The bacterial chemotaxis protein CheW, here from Eubacteriales, posed a mixed chemical problem. The site combined nonpolar side chains, which water solvates poorly, with polar loops and backbone groups, which need hydrogen-bond partners once covered. An 84-residue minibinder had to accommodate both.

Target sequence: MENKEIKVLIFKINNQYYATDIKEVERILGYEVPTNLPDSPEFIEGVINHEGNILPVMSIAKKFNIQESDNKKNAKIVVIKEVQNKIGVIVDVVSEVRNIYLKDIEQPPEIISEVSKRYIEGLIKLENKIIIFLNLGKILTDEEREAILN

Starting binder: SDFNGPLPIAFVKFKDQVVAFVFDKKGEVVYLGQIDYENFAKAIAKAVKKMSKEDAEKAIEQLKRVFEEHGLDFEKFLKLLKQQ

Modelled complex:
Amino acid sequence: MENKEIKVLIFKINNQYYATDIKEVERILGYEVPTNLPDSPEFIEGVINHEGNILPVMSIAKKFNIQESDNKKNAKIVVIKEVQNKIGVIVDVVSEVRNIYLKDIEQPPEIISEVSKRYIEGLIKLENKIIIFLNLGKILTDEEREAILN
Amino acid sequence: SDFNGPLPIAFVKFKDQVVAFVFDKKGEVVYLGQIDYENFAKAIAKAVKKMSKEDAEKAIEQLKRVFEEHGLDFEKFLKLLKQQ
């Protein structure tokens, strides 16, 4: 039986829980309103200043076409590690960091498109919740990254 | 699950929660998350408005089958969809 574990960051957007490998996460920042970025994809909220550098910030709610929370009281920006092009992801709540056995991460439904297979890695059934396991490092295509940078 | 209709759809049920994976034919996400009848109806309404009448009717029939397979209230969803 496979005994390998990973640590995941569990976060919430509206009523849905998601997780990503903690190795994908550089930092967790308090929410601040991004400065609008013209000509970017709709799910890019804008940019913020992160340690003297421009950080693009995206909304998973807009990318997944679910209702955005009106309440930003506990919102965070999860900064994703990248070699060249860091991004921030807006989440409504950071819930916890947790160890998950790899064997307990279920395959996503087979109908997942080739586009979405890049970042929808699986499902975790934990307690009373389905948690959608994402690779946040791959949530943007190369084309989308270029649109943000240019 | 229905791959062959105008909306590739899968529902995953665990205890009292149902999570929907819905995509358009281009592979873009139509809805990805826990089913909230009002929000789900809004997302489906946006997707079907981009379809022909024939494809929209097929999508609604797909949703009916998937709702019934998972014990969900299709008539409640349909009422909300029609309000959009």
């Amino acid at each position: 039986m496979e005994n390998k574990e990973i640590k995941v960051l569990i976060f919430k957007i509206n009523n849905q829980y998601y997780a990503t490998d903690i190795k994908e996460v550089e930092r967790i920042l308090g929410y601040e309103v991004p400065t609008n970025l013209p000509d970017s994809p709709e799910f890019i909220e804008g940019v913020i200043n992160h340690e003297g550098n421009i950080l693009p910030v995206m909304s998973i709610a807009k990318k997944f076409n679910i209702q955005e929370s009106d309440n930003k009281k506990n919102a965070k920006i999860v900064v994703i590690k990248e070699v060249q092009n860091k991004i921030g992801v807006i989440v409504d709540v950071v819930s916890e960091v947790r160890n998950i056995y790899l064997k307990d991460i279920e395959q996503p439904p087979e109908i997942i498109s080739e586009v979405s297979k890049r970042y929808i890695e699986g499902l975790i059934k934990l307690e009373n919740k389905i948690i959608i396991f994402l690779n946040l490092g791959k949530i943007l295509t190369d084309e989308e990254r270029e649109a943000i940078l240019n | 699950s229905d791959f062959n209709g105008p909306l590739p759809i899968a529902f995953v049920k665990f205890k009292d929660q149902v999570v929907a994976f819905v995509f358009d034919k281009k592979g873009e996400v139509v809805y990805l998350g826990q089913i909230d009848y009002e929000n789900f109806a809004k997302a489906i309404a946006k997707a079907v408005k981009k379809m022909s009448k024939e494809d929209a009717e097929k999508a609604i029939e797909q949703l009916k089958r998937v709702f019934e397979e998972h014990g969900l209230d299709f008539e409640k969803f349909l009422k909300l969809l029609k309000q959009q």

Every structure, and every gain, loss or tie reported here, came from computation and not from measurement. In each round, replacements were made in the incumbent, the best binder so far, and judged against it.

Round 1 made F21Y and G33Y, in the binder's second and third strands. In simulations of the complex, the variant bound about as favorably as the incumbent. The ring at 21 kept target P109 and L123 but lost I112. Y33 reached target N14, Q16 and I66 and hydrogen-bonded to the N15 backbone, where glycine had made little contact. Gains and losses may have cancelled, and neither replacement was kept.

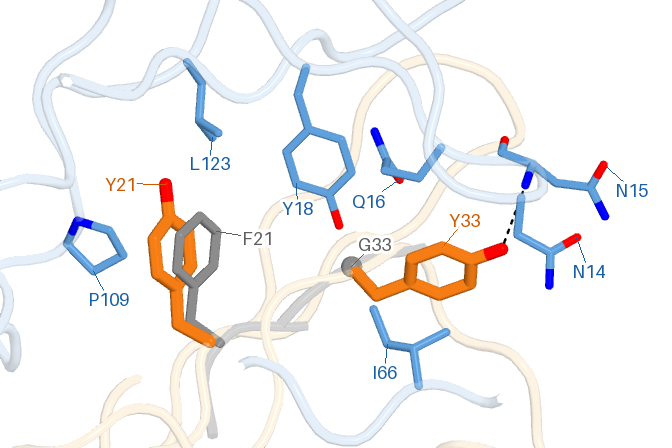
F21Y and G33Y near target Q16, I66, P109 and L123, with old side chains gray, new ones orange and target residues blue. Here and below, any dashes link polar atoms that lie close in one sampled model; the discussion ignores those that don't recur across predictions.

Round 2 made F3D in the loop at the binder's N-terminus. Predicted affinity rose above the incumbent's. Phenylalanine had rested against target E110 and I111; aspartate touched only I111, while binder Y31 gained target N65. These contacts did not readily explain the gain. F3D was carried forward.

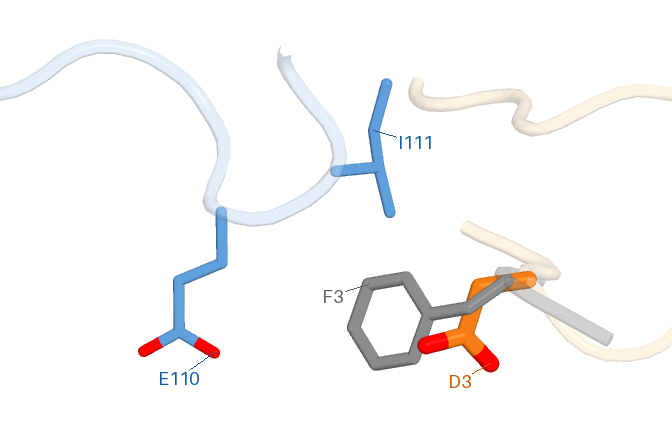
F3D with target E110 and I111.

Round 3 paired P8L in the first strand with L32Y in the third. For binding, the pair was predicted to be far inferior to the incumbent. Position 8 moved from target I111 to V115. Y32 kept the backbone bond to target F64 but exchanged I132 for Y119, and binder A10 and F23 lost I111. The bulky ring may have displaced the sheet, although it was not tested alone.

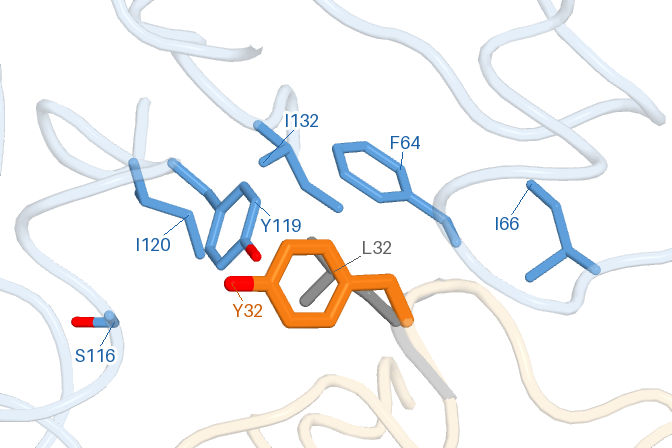
L32Y among target F64, Y119, I120 and I132.

Round 4 made P8M, which left the binder holding CheW about as tightly in the model. Methionine met target I112 where proline had met I111. Binder V12 and V19 gained nonpolar contacts while A10 and F23 lost I111, apparently an even trade. The incumbent stayed.

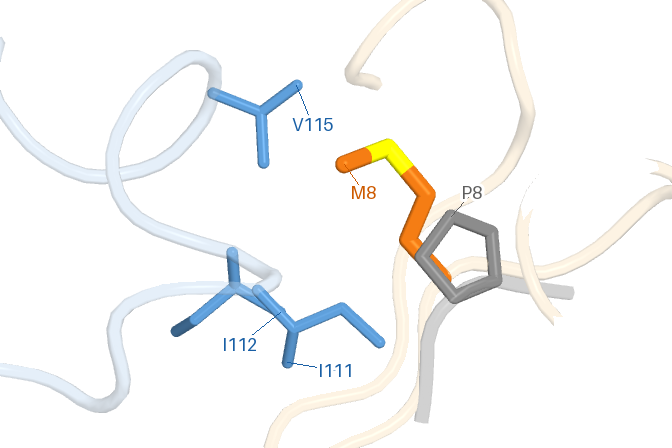
P8M beside target I111, I112 and V115.

Round 5 introduced F14K, Q17N, F21V and G33T across the three strands, and the result was a steep decline in predicted binding. No reliable complex emerged, so new contacts could not be read. The variant had given up the rings that lay against target K125 and I130 (F14) and P109 and L123 (F21), as well as the glutamine that bonded to the I130 backbone. No single cause could be assigned.

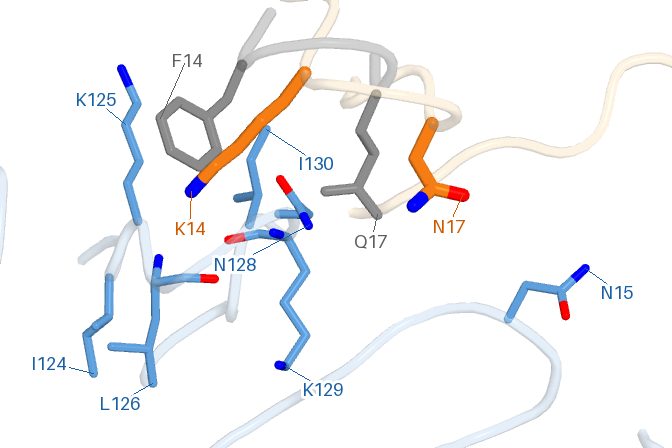
F14K and Q17N, laid onto the earlier design's pose, near target K125, N128, K129 and I130.

Round 6 combined V19A, F21H and F23A in the second strand with L32M: a much worse binder, by prediction. A19 still touched target I130, but H21 left P109 and L123 for I112 and a hydrogen bond to S116. A23 lost target I111, I112 and S116. M32 kept leucine's nonpolar partners, though its backbone bond moved from target F64 to Y18. Stripping so much nonpolar surface from one strand was a plausible cause.

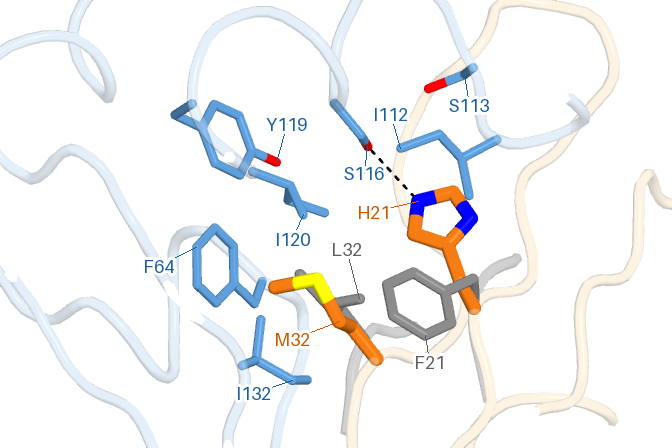
L32M and F21H with target F64, I112, S116, I120 and I132.

Round 7 made F14Y in the first strand and V29A in a loop. The simulated variant bound about as well as the incumbent and was not kept. Y14 retained phenylalanine's partners and added a hydrogen bond to the backbone of target E127. A29 preserved both the contact with target F64 and the backbone bond to N65, suggesting that these needed little side chain.

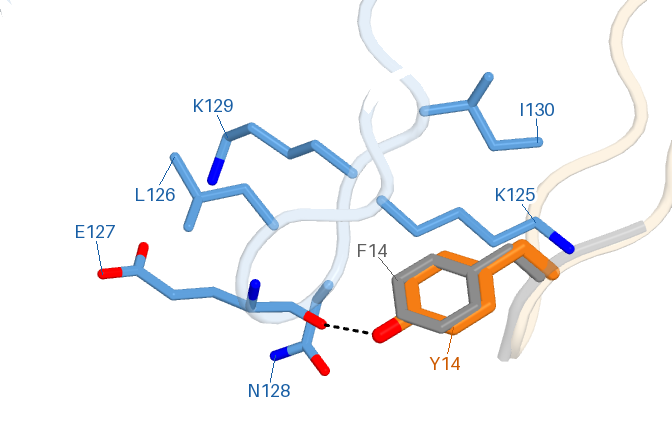
F14Y beside target K125, E127, N128, K129 and I130.

Round 8 made K13I, G27K, V29T and L32F. Predicted affinity sank far below the incumbent's, and the binder could not be placed with confidence. K13 had only grazed CheW, whereas the backbones of binder G27, V29 and L32 had bonded to target S113, N65 and F64. Losing a flexible loop glycine or crowding position 32 could each have disturbed those bonds.

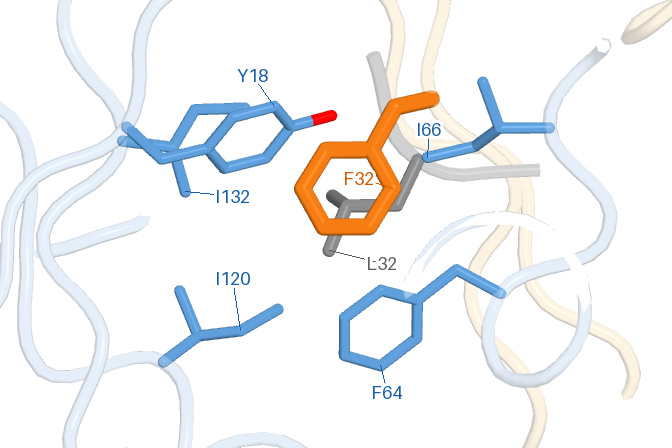
L32F with target Y18, F64, I120 and I132.

Round 9 joined P8L to the loop replacement K15R. The predictions put this binder on par with the incumbent, which stayed. L8 again moved to target V115. Arginine kept lysine's hydrogen bond to the backbone of target E127 but lost the one to N128. That P8L was tolerated here pointed toward L32Y as the liability in round 3.

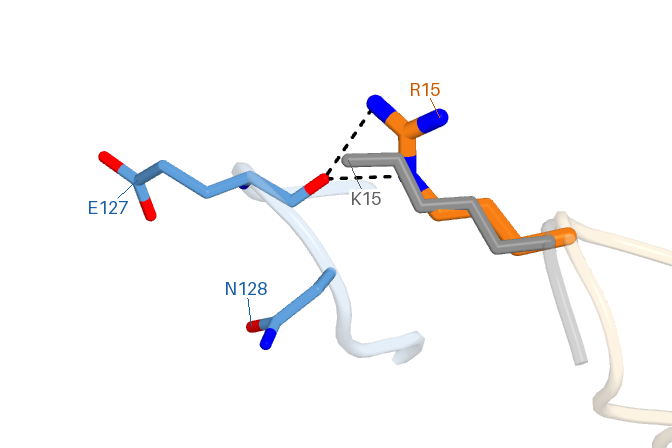
K15R next to target E127 and N128.

Round 10 made A10L, F14Y, V19L and F23I in the first two strands, leaving the binder holding CheW far less tightly in the model. No dependable pose was found. F14Y had been tolerated earlier, so suspicion fell on the others. Leucines may have been too large where A10 had fitted against target P109 and I111, and V19 against I130.

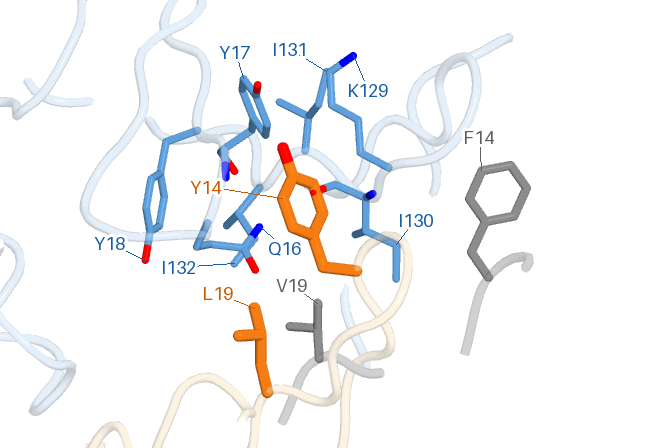
F14Y and V19L, laid onto the earlier design's pose, near target Y18, K129, I130 and I132.

Round 11 introduced F23V and L32V, and predicted binding improved. Both side chains touched less: V23 kept only target I111, and V32 kept F64 and its backbone bond while losing I120 and I132. Binder F21 gained target I112. Valine favors strand geometry and may have let the sheet settle better, but the contacts alone did not explain the gain. Both replacements were carried forward.

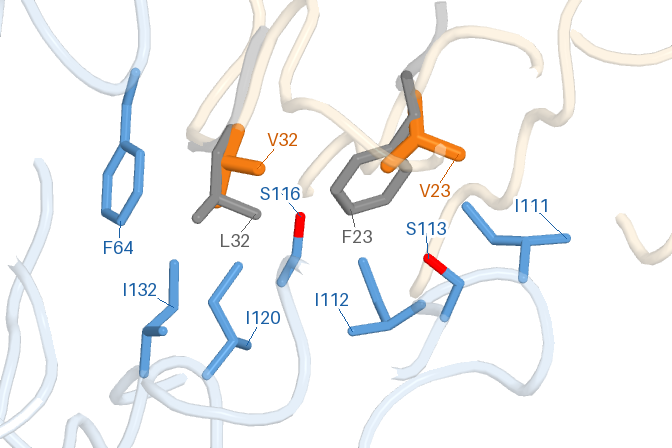
L32V and F23V with target F64, I111, I112, I120 and I132.

Round 12 combined P8Q, F14N, V23Y and the helix replacement N39H: a better binder, as computed. Q8 still touched target I111. N14 gave up some of the ring's contacts but hydrogen-bonded to the backbone at target E127 and K129, and binder K13 gained a backbone bond to K125. Y23 spread from target I111 across I112, S113 and S116, bonding to the last. H39 traded a bond to the target I66 backbone for one to Q67. Better pairing of polar groups probably helped, though the credit could not be divided. All four entered the incumbent.

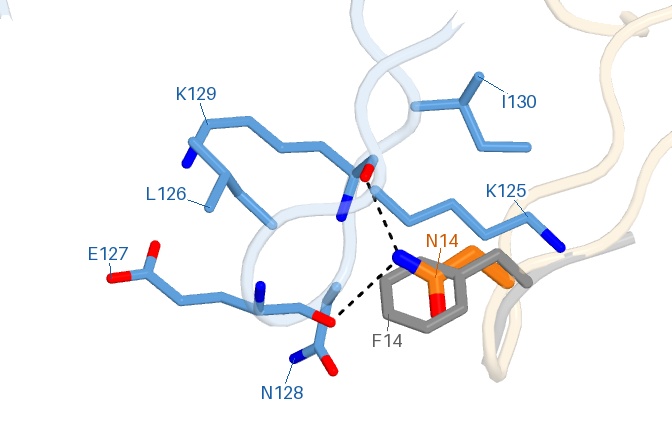
F14N at target K125, E127, K129 and I130.

Round 13 made Q17M in the second strand. In simulations, the variant bound about as favorably as the incumbent and was set aside. Methionine still lay against target I130 but lost K129 and glutamine's hydrogen bond to the I130 backbone. Nonpolar contact seemed able to substitute for that bond.

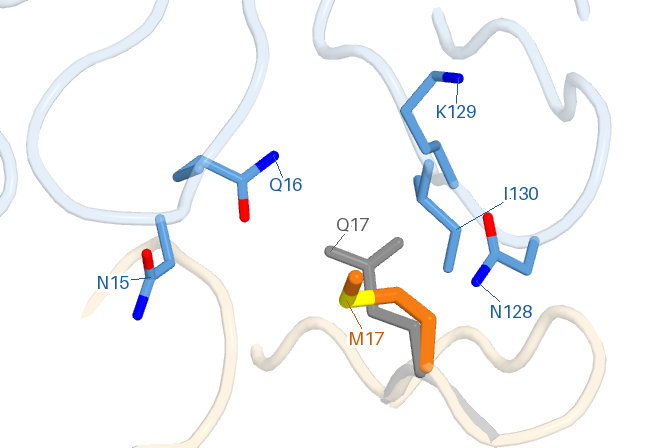
Q17M near target K129 and I130.

Round 14 made H39T, and predicted affinity stayed level. Threonine, like histidine, hydrogen-bonded to target Q67, and it also touched I66. A smaller polar side chain apparently served equally well. H39 remained.

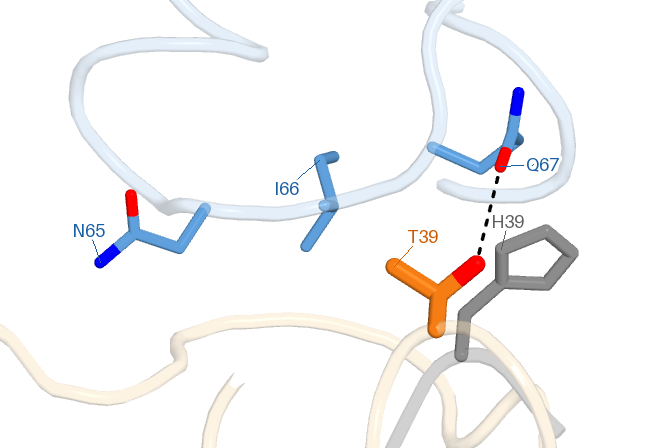
H39T with target N65, I66 and Q67.

Round 15 made K15Q and F21S, a pair predicted to be far inferior to the incumbent for binding. Q15 only brushed target N128, on which lysine had rested. Serine lost all the ring's contacts with target P109, I112 and L123. Uncovering that nonpolar patch seemed the likelier cause, consistent with rounds 5 and 6.

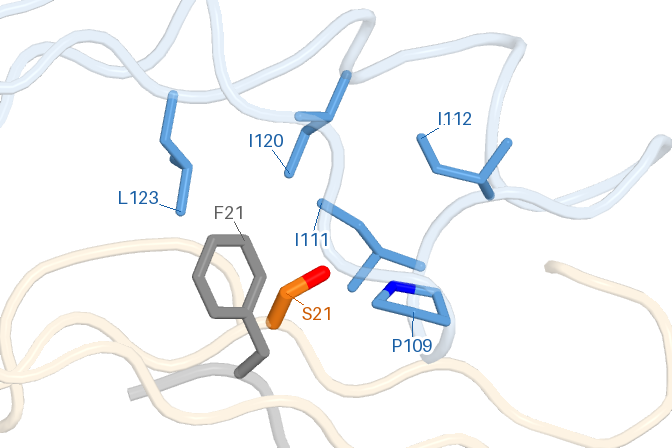
F21S facing target P109, I112 and L123.

Round 16 made N14D and V19A, which left the binder holding CheW less tightly in the model. D14 still touched target K125 and I130 but lost both bonds to the loop's backbone, perhaps because a carboxylate cannot donate to carbonyls as an amide can. A19 kept target I130, while binder V12 lost it. Either replacement could have contributed, and neither was kept.

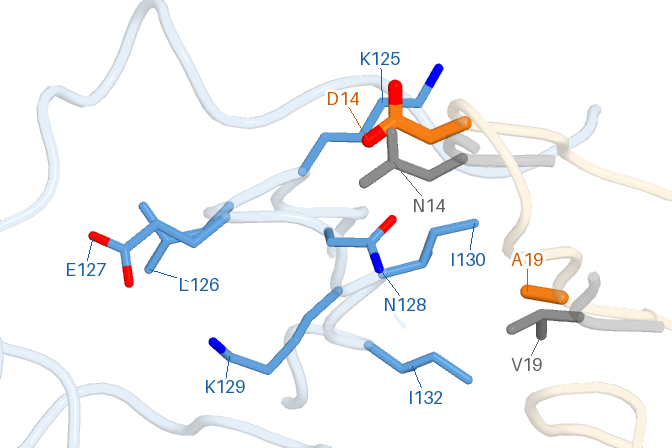
N14D and V19A near target K125, E127, K129 and I130.

Round 17 introduced N14V, Y23H, G33A and Q34S, and predicted binding fell sharply. V14 lost the bonds to the backbone at target E127 and K129. H23 kept the bond to target S116 but lost I111. In the third strand, A33 gained contact with target Q16, and S34 added a hydrogen bond to it. The losses at 14 and 23 may have outweighed those additions.

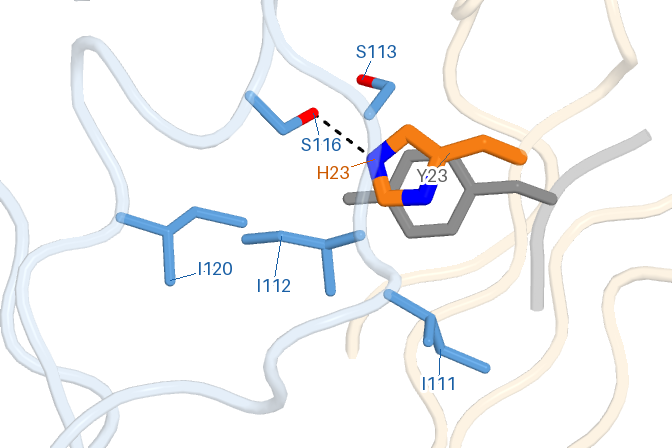
Y23H beside target I111, I112, S113 and S116.

Round 18 made N14Y: essentially no change in predicted binding. Tyrosine bonded to the backbone of target E127 but not K129, and lay against more of the loop. Broader contact may have offset the missing bond, a compensation that aspartate and valine had lacked. N14 stayed.

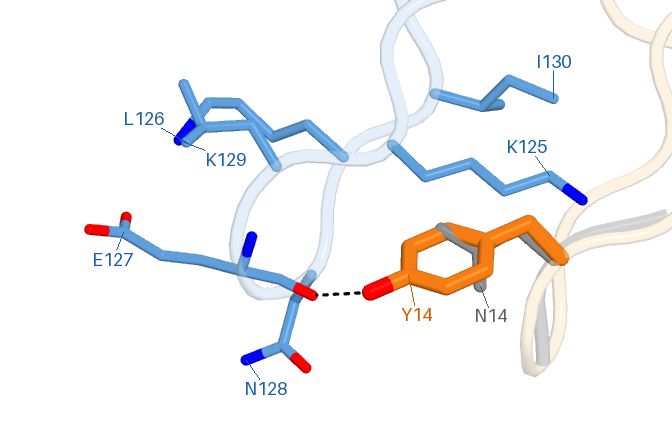
N14Y against target K125, E127, N128, K129 and I130.

Round 19 made Q17K and Y23R. In simulations, the variant bound far less favorably than the incumbent. K17 lost the bond to the target I130 backbone and, unlike methionine, hardly touched that residue. R23 bonded to target S113 and S116 but lost I111, as did binder Q8. Charged groups probably suited these partly nonpolar surfaces poorly.

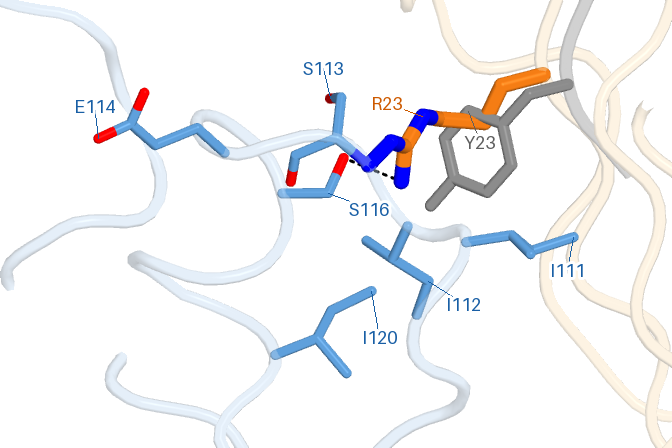
Y23R with target I111, I112, S113 and S116.

The best design overall was the one from round 12. It differed from the start by F3D, P8Q, F14N, F23Y, L32V and N39H, and was predicted to bind far better, with a confidently modelled interface.

Final binder: SDDNGPLQIAFVKNKDQVVAFVYDKKGEVVYVGQIDYEHFAKAIAKAVKKMSKEDAEKAIEQLKRVFEEHGLDFEKFLKLLKQQ

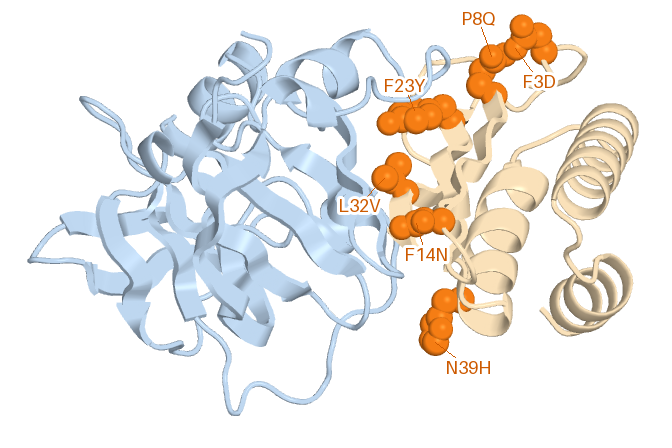
The final complex, with CheW pale blue, the binder pale orange and side chains that differ from the start as orange spheres.

The predictions favored a binder whose sheet covered CheW's nonpolar patch: a small A10 against target P109 and I111, V12 and V19 against I130, and an aromatic ring at 21 against P109 and L123. At 23 they favored keeping contact with target I111, with tyrosine also bonding to S116. At 32 they favored a compact valine, its backbone paired with target F64. Around the edge, asparagine or tyrosine at 14 suited the target's E127 loop, glutamine or methionine at 17 suited I130, and histidine or threonine at 39 suited Q67. Aspartate was preferred to phenylalanine at 3, and position 8 was permissive.

The predictions argued against small or polar substitutes for the ring at 21, aromatics at 32, aspartate or valine at 14, lysine at 17, side chains at 23 that abandoned target I111, and leucines at 10 and 19. These cautions came from combined replacements, so each remained an inference.